Engineer: The target is a flowering-plant protein with a Bet v I/major latex protein domain. Its site combines helical surface with neighboring loops, and the binder is a 67-residue minibinder.

Target: MRRQEKGQVKVKIGVEVIWRALAKDFKSVVPSSIPNLVKDVEMLEGDGGFGTVYLFNFGPGVPNMSYQKEKIVEFDESQHRIALQVIEGGRLDVGFTFHKATFQLTATGDSETMVDLKVDFETESQETNATGGMIKSVVAFTQALETFLLK

Starting binder: MLDITLKLSEEYREKYDELLEKGISQKQIKAMVELIIYMGWEQGLPLSKIAKVVREQYGVDATLKKN

Structure prediction before any mutation:
């Protein structure tokens, strides 16, 4: 059964800076933001826009997963909206049958952005964990990204 | 609601110090540890296994409170 969880993070970064990190600079920004979790990111297809396929190679901080492929399935420059769907490995190897994270950015000031987060997911087994657990990893990633960008 | 508290692990202090020497801030370490904890929960991993990875890879003991 398909489920959805939502979250929000307000970041002290202007919308175009954080958008560039999630879009154009994603390949370099992710391993810089969470270096023990993601060793590197390779672009297997695309140019960073719609249809791009990234290969995440996980580091020593991530047990039970060695890699995950994600595809950009929504990409809107004017609205600052991007969604990435897991298409191979990672979460699909540990009980998920569907996982998609969506980032919607809204400028709230020159150096301030509201990040609306959404996770759409489906699992093979019944109730797996605590309510709200699927969105919290995406919230934590967004906070790590902010911390890196503010250096 | 779950809160995460981090304390320096005396046994693995050297790992924490290595991260700081590489320029990874305490705030960045906290965010990465939180990400690992939540990803482990997504997979249904035991808290003891998640805590072990956090201690060994980041040099901190993470405490979670359940209510």
């Amino acid at each position: 059964m398909r489920r959805q969880e939502k979250g929000q993070v307000k970041v002290k970064i202007g919308v175009e800076v954080i958008w560039r990190a999630l879009a154009k600079d994603f390949k370099s920004v992710v391993p810089s933001s969470i270096p023990n979790l993601v060793k590197d990111v390779e672009m297997l297809e695309g140019d960073g826009g719609f249809g791009t396929v990234y290969l995440f190679n996980f580091g020593p901080g991530v047990p039970n997963m060695s890699y995950q492929k994600e595809k950009i399935v929504e990409f809107d420059e004017s609205q600052h909206r991007i969604a990435l769907q897991v298409i191979e490995g990672g979460r699909l190897d540990v009980g998920f049958t569907f996982h998609k994270a969506t980032f919607q950015l809204t400028a709230t000031g020159d150096s301030e952005t509201m990040v609306d987060l959404k996770v759409d997911f489906e699992t093979e087994s019944q109730e797996t964990n605590a309510t709200g657990g699927m969105i919290k990893s995406v919230v934590a990633f967004t906070q790590a990204l902010e911390t890196f960008l503010l250096k | 609601m779950l809160d995460i508290t981090l304390k320096l692990s005396e046994e693995y202090r050297e790992k924490y110090d290595e991260l700081l020497e590489k320029g990874i801030s305490q705030k960045q370490i906290k965010a990465m540890v939180e990400l690992i904890i939540y990803m482990g929960w997504e997979q249904g991993l035991p808290l003891s296994k998640i805590a072990k990875v956090v201690r060994e890879q980041y040099g901190v003991d993470a405490t979670l409170k359940k209510n």

Analyst: Every structure and outcome here comes from a computational model, with no binding measurements behind it. Each design adds a substitution to the running best and is compared with it.

Engineer: Binder Lys27, in helix 2, rests against target Thr147. True or false: K27A is predicted to outperform the starting binder.

Analyst: True, by a large margin, and K27A is carried forward. Ala27 only grazes Thr147, while binder Met39 gains contact with target Val62 and Met65, and binder Gln43 with target Pro63. Removing the long, charged side chain may let the helix settle better.

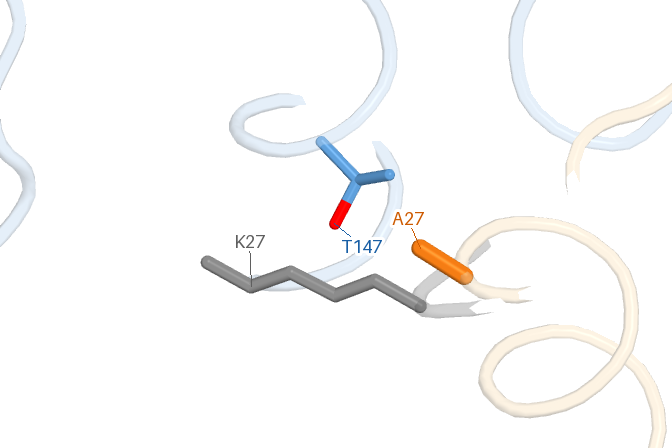
K27A beside target Thr147, with the old side chain gray, the new one orange and target residues blue. Each close-up shows one of several predicted models, with close polar atoms joined by dashes; the text counts only contacts that most of the models share.

Engineer: Binder Leu35, midway along helix 2, contacts target Ile34, Leu37, Ser137 and Ala140. Gain, loss or no change from L35R?

Analyst: A large predicted loss, so Leu35 stays. The model cannot place this binder reliably, probably because arginine brings a charge into a mostly nonpolar patch.

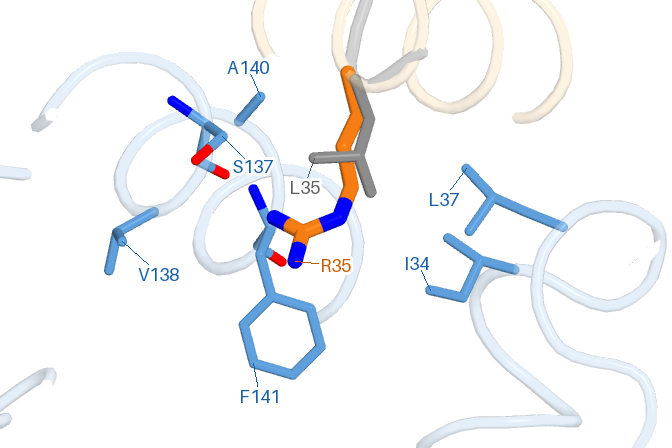
L35R laid onto the earlier design's pose, among target Ile34, Leu37, Ser137, Ala140 and Phe141.

Engineer: True or false: L35F, replacing that same leucine, would cost some binding.

Analyst: False; predicted binding is retained, and the running best stands. Phe35 keeps those partners and adds target Phe141, so the patch seems to accept a larger hydrophobic group without rewarding it.

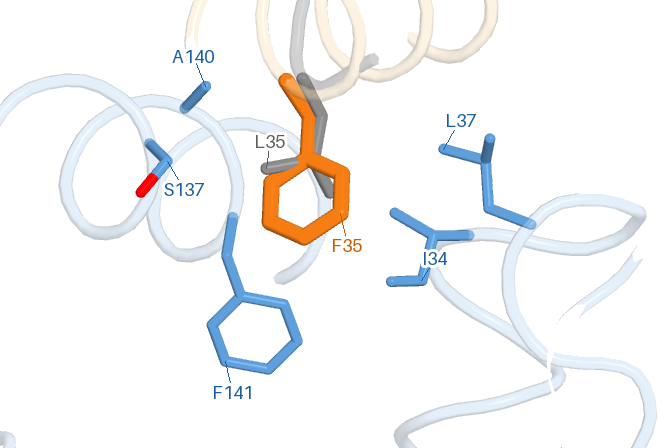
L35F among target Ile34, Leu37, Ser137, Ala140 and Phe141.

Engineer: Binder Ile36, in helix 2, touches target Leu37 and Gly61. Is binding increased, decreased or unchanged by I36T?

Analyst: Increased in the prediction, and I36T joins the running best. Thr36 gives up Leu37 but stays against Gly61 and hydrogen-bonds to its backbone. A small side chain with a hydroxyl plausibly suits the accessible backbone of this loop.

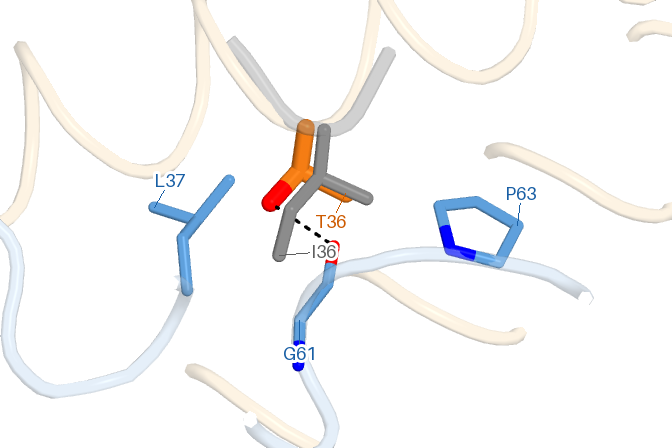
I36T near target Leu37, Gly61 and Pro63.

Engineer: Binder Gln28, in helix 2, hydrogen-bonds to target Lys151 and the backbone of target Ser32 and Ser33. True or false: Q28Y would outperform the running best.

Analyst: False, it is predicted to underperform and is dropped. Tyr28 keeps the Ser33 bond and lies against target Ala144, Thr147 and Phe148, but loses Ser32 and Lys151. Binder Gly23 and Ile24 also lose their contacts, suggesting that the ring displaces the neighboring loop.

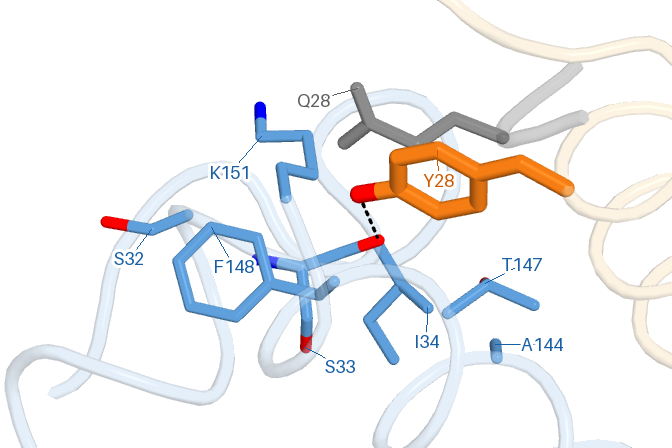
Q28Y with target Ser32, Ser33, Ala144, Thr147, Phe148 and Lys151.

Engineer: Binder Glu42, late in helix 2, forms a salt bridge with target Arg91, hydrogen-bonds to Ser137 and touches Phe96 and Met134. Gain, loss or no change from E42W?

Analyst: No predicted change, so Glu42 stays. Trp42 lies against target Arg91, Phe96, Ala130 and Met134. Its broad ring may compensate for the lost polar bonds.

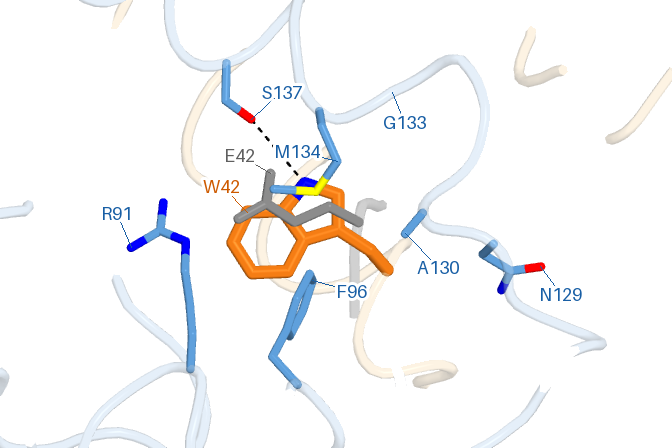
E42W with target Arg91, Phe96, Ala130, Met134 and Ser137.

Engineer: Back to binder Gln28 and its bonds to target Ser32, Ser33 and Lys151. True or false: Q28F would cost some binding.

Analyst: True, predicted binding falls, and Gln28 remains. Phe28 meets target Ser33, Thr147 and Phe148 without hydrogen bonds, and binder Gly23 and Ile24 again lose contact. Aromatic packing seems a poor trade for polar pairing here.

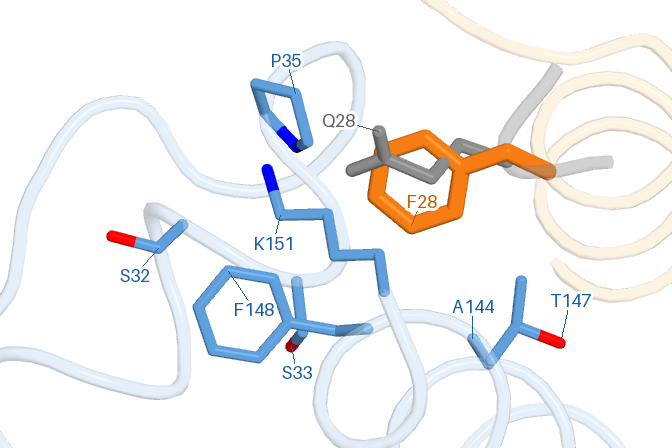
Q28F with target Ser32, Ser33, Thr147, Phe148 and Lys151.

Engineer: Binder Lys66, in strand 2, has no lasting contact with the target. Classify binding with K66E as increased, decreased or unchanged.

Analyst: Increased, the model predicts, and K66E is carried forward. Glu66 merely brushes target Asn129 and Ala130, which does not explain the gain. A longer-range effect of reversing the charge is possible.

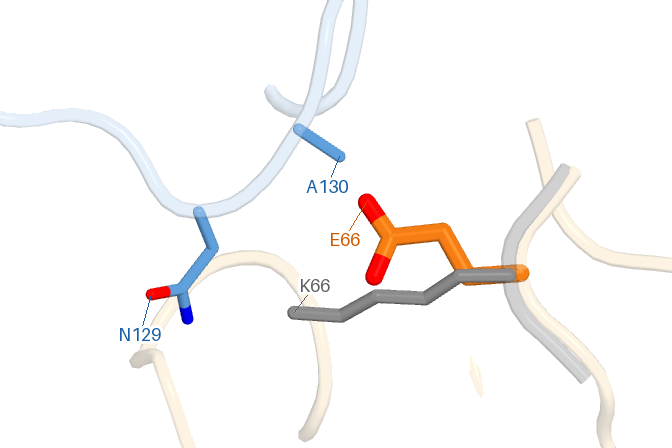
K66E near target Asn129 and Ala130.

Engineer: Binder Trp41, in helix 2, has a backbone hydrogen bond with target Asn129 and leans on Ala130. True or false: W41Q would beat the running best.

Analyst: False, it is expected to bind less well, so Trp41 stays. Gln41 finds no consistent partner. The large indole may be what holds this part of the helix against the target loop.

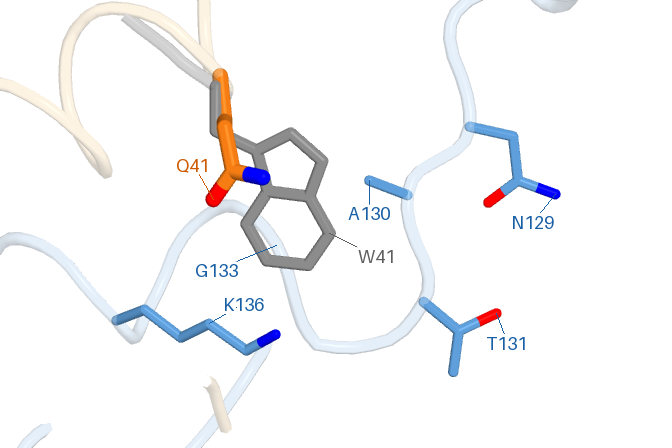
W41Q near target Asn129, Ala130, Thr131, Gly133 and Lys136.

Engineer: Binder Leu35 now sits among target Ile34, Leu37, Ser137, Ala140 and Phe141. Gain, loss or no change from L35K?

Analyst: A large computed loss, and leucine is kept. As with arginine, no dependable binding arrangement emerges. Since phenylalanine is tolerated, burying a charge is a likelier problem than size.

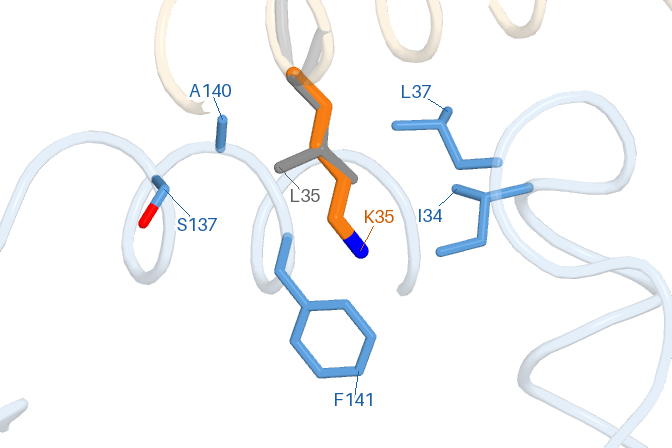
L35K laid onto the earlier design's pose, among target Ile34, Leu37, Ser137, Ala140 and Phe141.

Engineer: Binder Met32, in helix 2, lies along the target loop from Ile34 to Leu37. True or false: M32E would cost some binding.

Analyst: False; modelled binding holds level, and Met32 stays. Glu32 covers the same stretch, hydrogen-bonding to target Asn36 and the backbone of Asn36 and Leu37. Those bonds may just repay the cost of taking a carboxylate out of water.

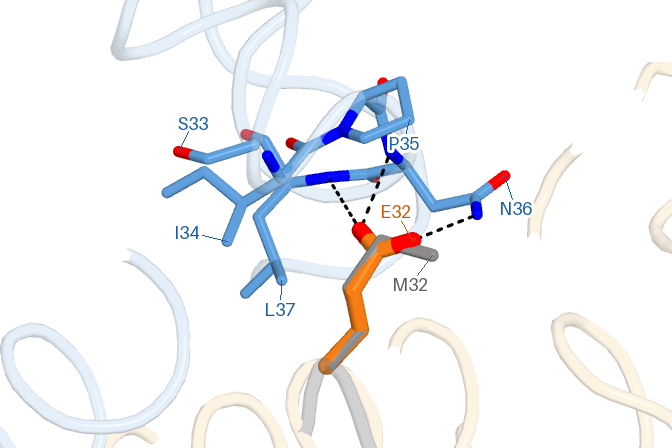
M32E along target Ile34, Pro35, Asn36 and Leu37.

Engineer: Binder Gln43, in helix 2, hydrogen-bonds to target Asn64 and the Pro63 backbone, and touches Val94. Does Q43N leave binding increased, decreased or unchanged?

Analyst: Unchanged in the prediction, so it is not adopted. Asn43 keeps Val94 and bonds to target Arg91 instead. The shorter amide apparently finds a comparable polar arrangement.

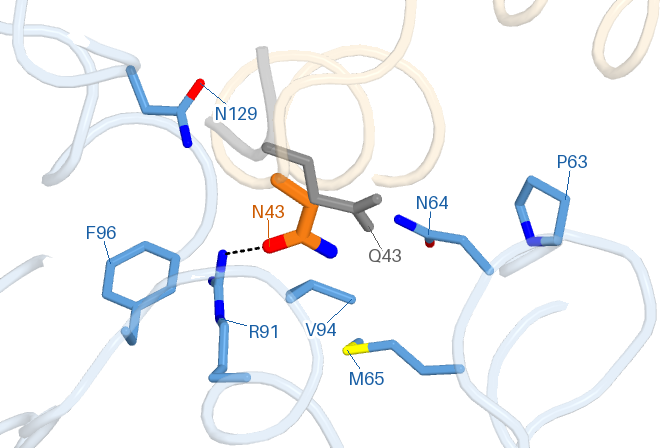
Q43N with target Pro63, Asn64, Arg91 and Val94.

Engineer: Binder Ile24, in the loop before helix 2, touches target Pro35. True or false: I24L would outperform the running best.

Analyst: False, the two are predicted to tie, and Ile24 remains. Leu24 also meets Pro35, suggesting that either hydrophobic shape serves.

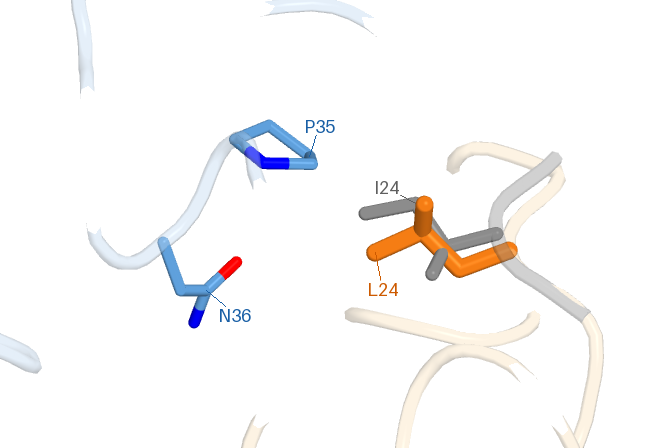
I24L near target Pro35 and Asn36.

Engineer: Binder Leu45, in the loop after helix 2, rests on target Pro63. Gain, loss or no change from L45V?

Analyst: No computed change, so Leu45 stays. The shorter valine scarcely reaches target Pro63 and Asn64, which implies that this contact contributes little.

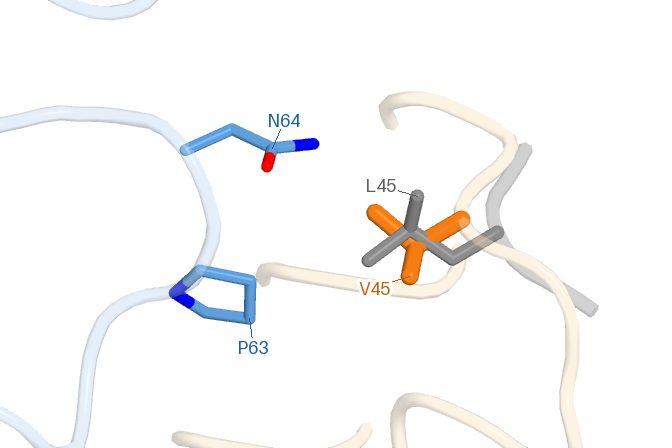
L45V near target Pro63 and Asn64.

Engineer: Binder Gln28 still bonds to target Ser32, Ser33 and Lys151. True or false: Q28E would cost some binding.

Analyst: False; expected binding is about the same, and the running best stands. Glu28 loses the serine backbone bonds but forms a salt bridge with Lys151 and touches target Thr147. Keeping a polar link to that lysine without a bulky ring may explain why it fares better than the aromatics.

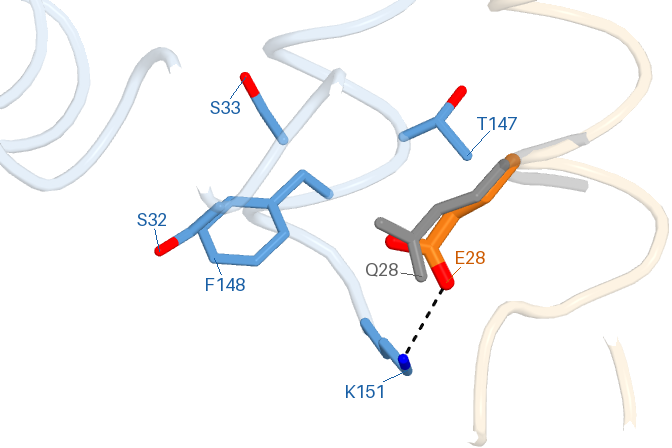
Q28E with target Ser32, Ser33, Thr147 and Lys151.

Engineer: Binder Tyr58, in helix 3, contacts target Asn36 and Gly61. Classify binding with Y58N as increased, decreased or unchanged.

Analyst: Unchanged, by the prediction, so Tyr58 stays. Asn58 hydrogen-bonds to Asn36, while binder Val53 picks up Gly61, perhaps making up for the missing ring.

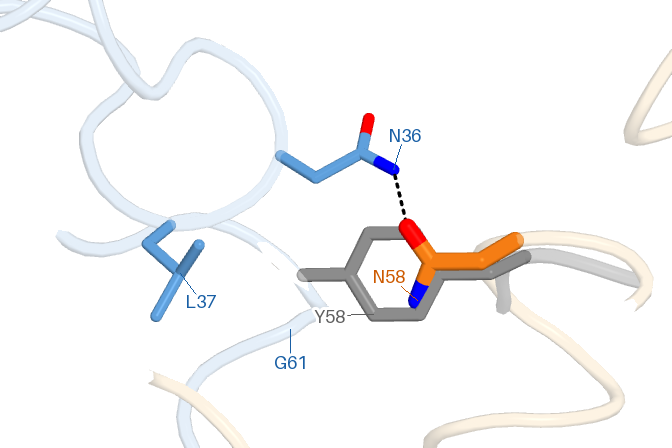
Y58N near target Asn36, Leu37 and Gly61.

Engineer: Which design is best overall?

Analyst: K27A/I36T/K66E, which is predicted to bind far better than the start and has a confidently modelled interface.

Its sequence: MLDITLKLSEEYREKYDELLEKGISQAQIKAMVELTIYMGWEQGLPLSKIAKVVREQYGVDATLKEN

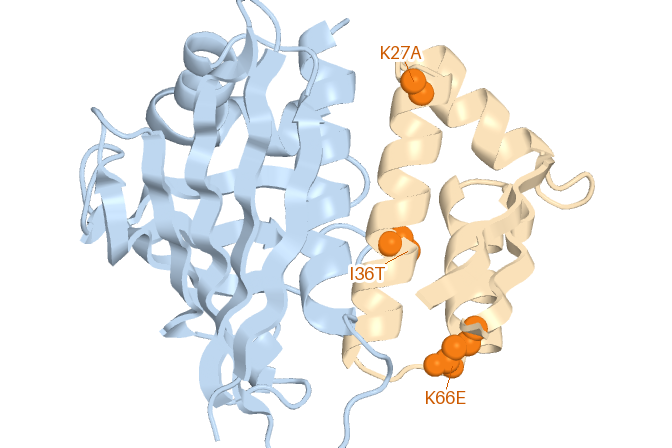
The whole final complex, with the target pale blue, the binder pale orange and the K27A/I36T/K66E side chains as orange spheres.

Engineer: What does this target want from a binder?

Analyst: The predictions favor an interface carried by binder helix 2. Position 35 needs a hydrophobic side chain, leucine or phenylalanine, against target Ile34, Leu37, Ala140 and Phe141. Position 28 suits glutamine or glutamate paired with target Lys151. Threonine is favored at 36 for the target Gly61 backbone, tryptophan at 41 beside target Asn129 and Ala130, and alanine over lysine at 27. Outside the helix, glutamate is favored over lysine at 66, for unclear reasons.

Binder positions 24, 32, 42, 43, 45 and 58 each tolerate the one alternative tried, so new contacts alone do not promise better predicted binding. The predictions argue against aromatic rings at 28, glutamine at 41 and, above all, a positive charge at 35.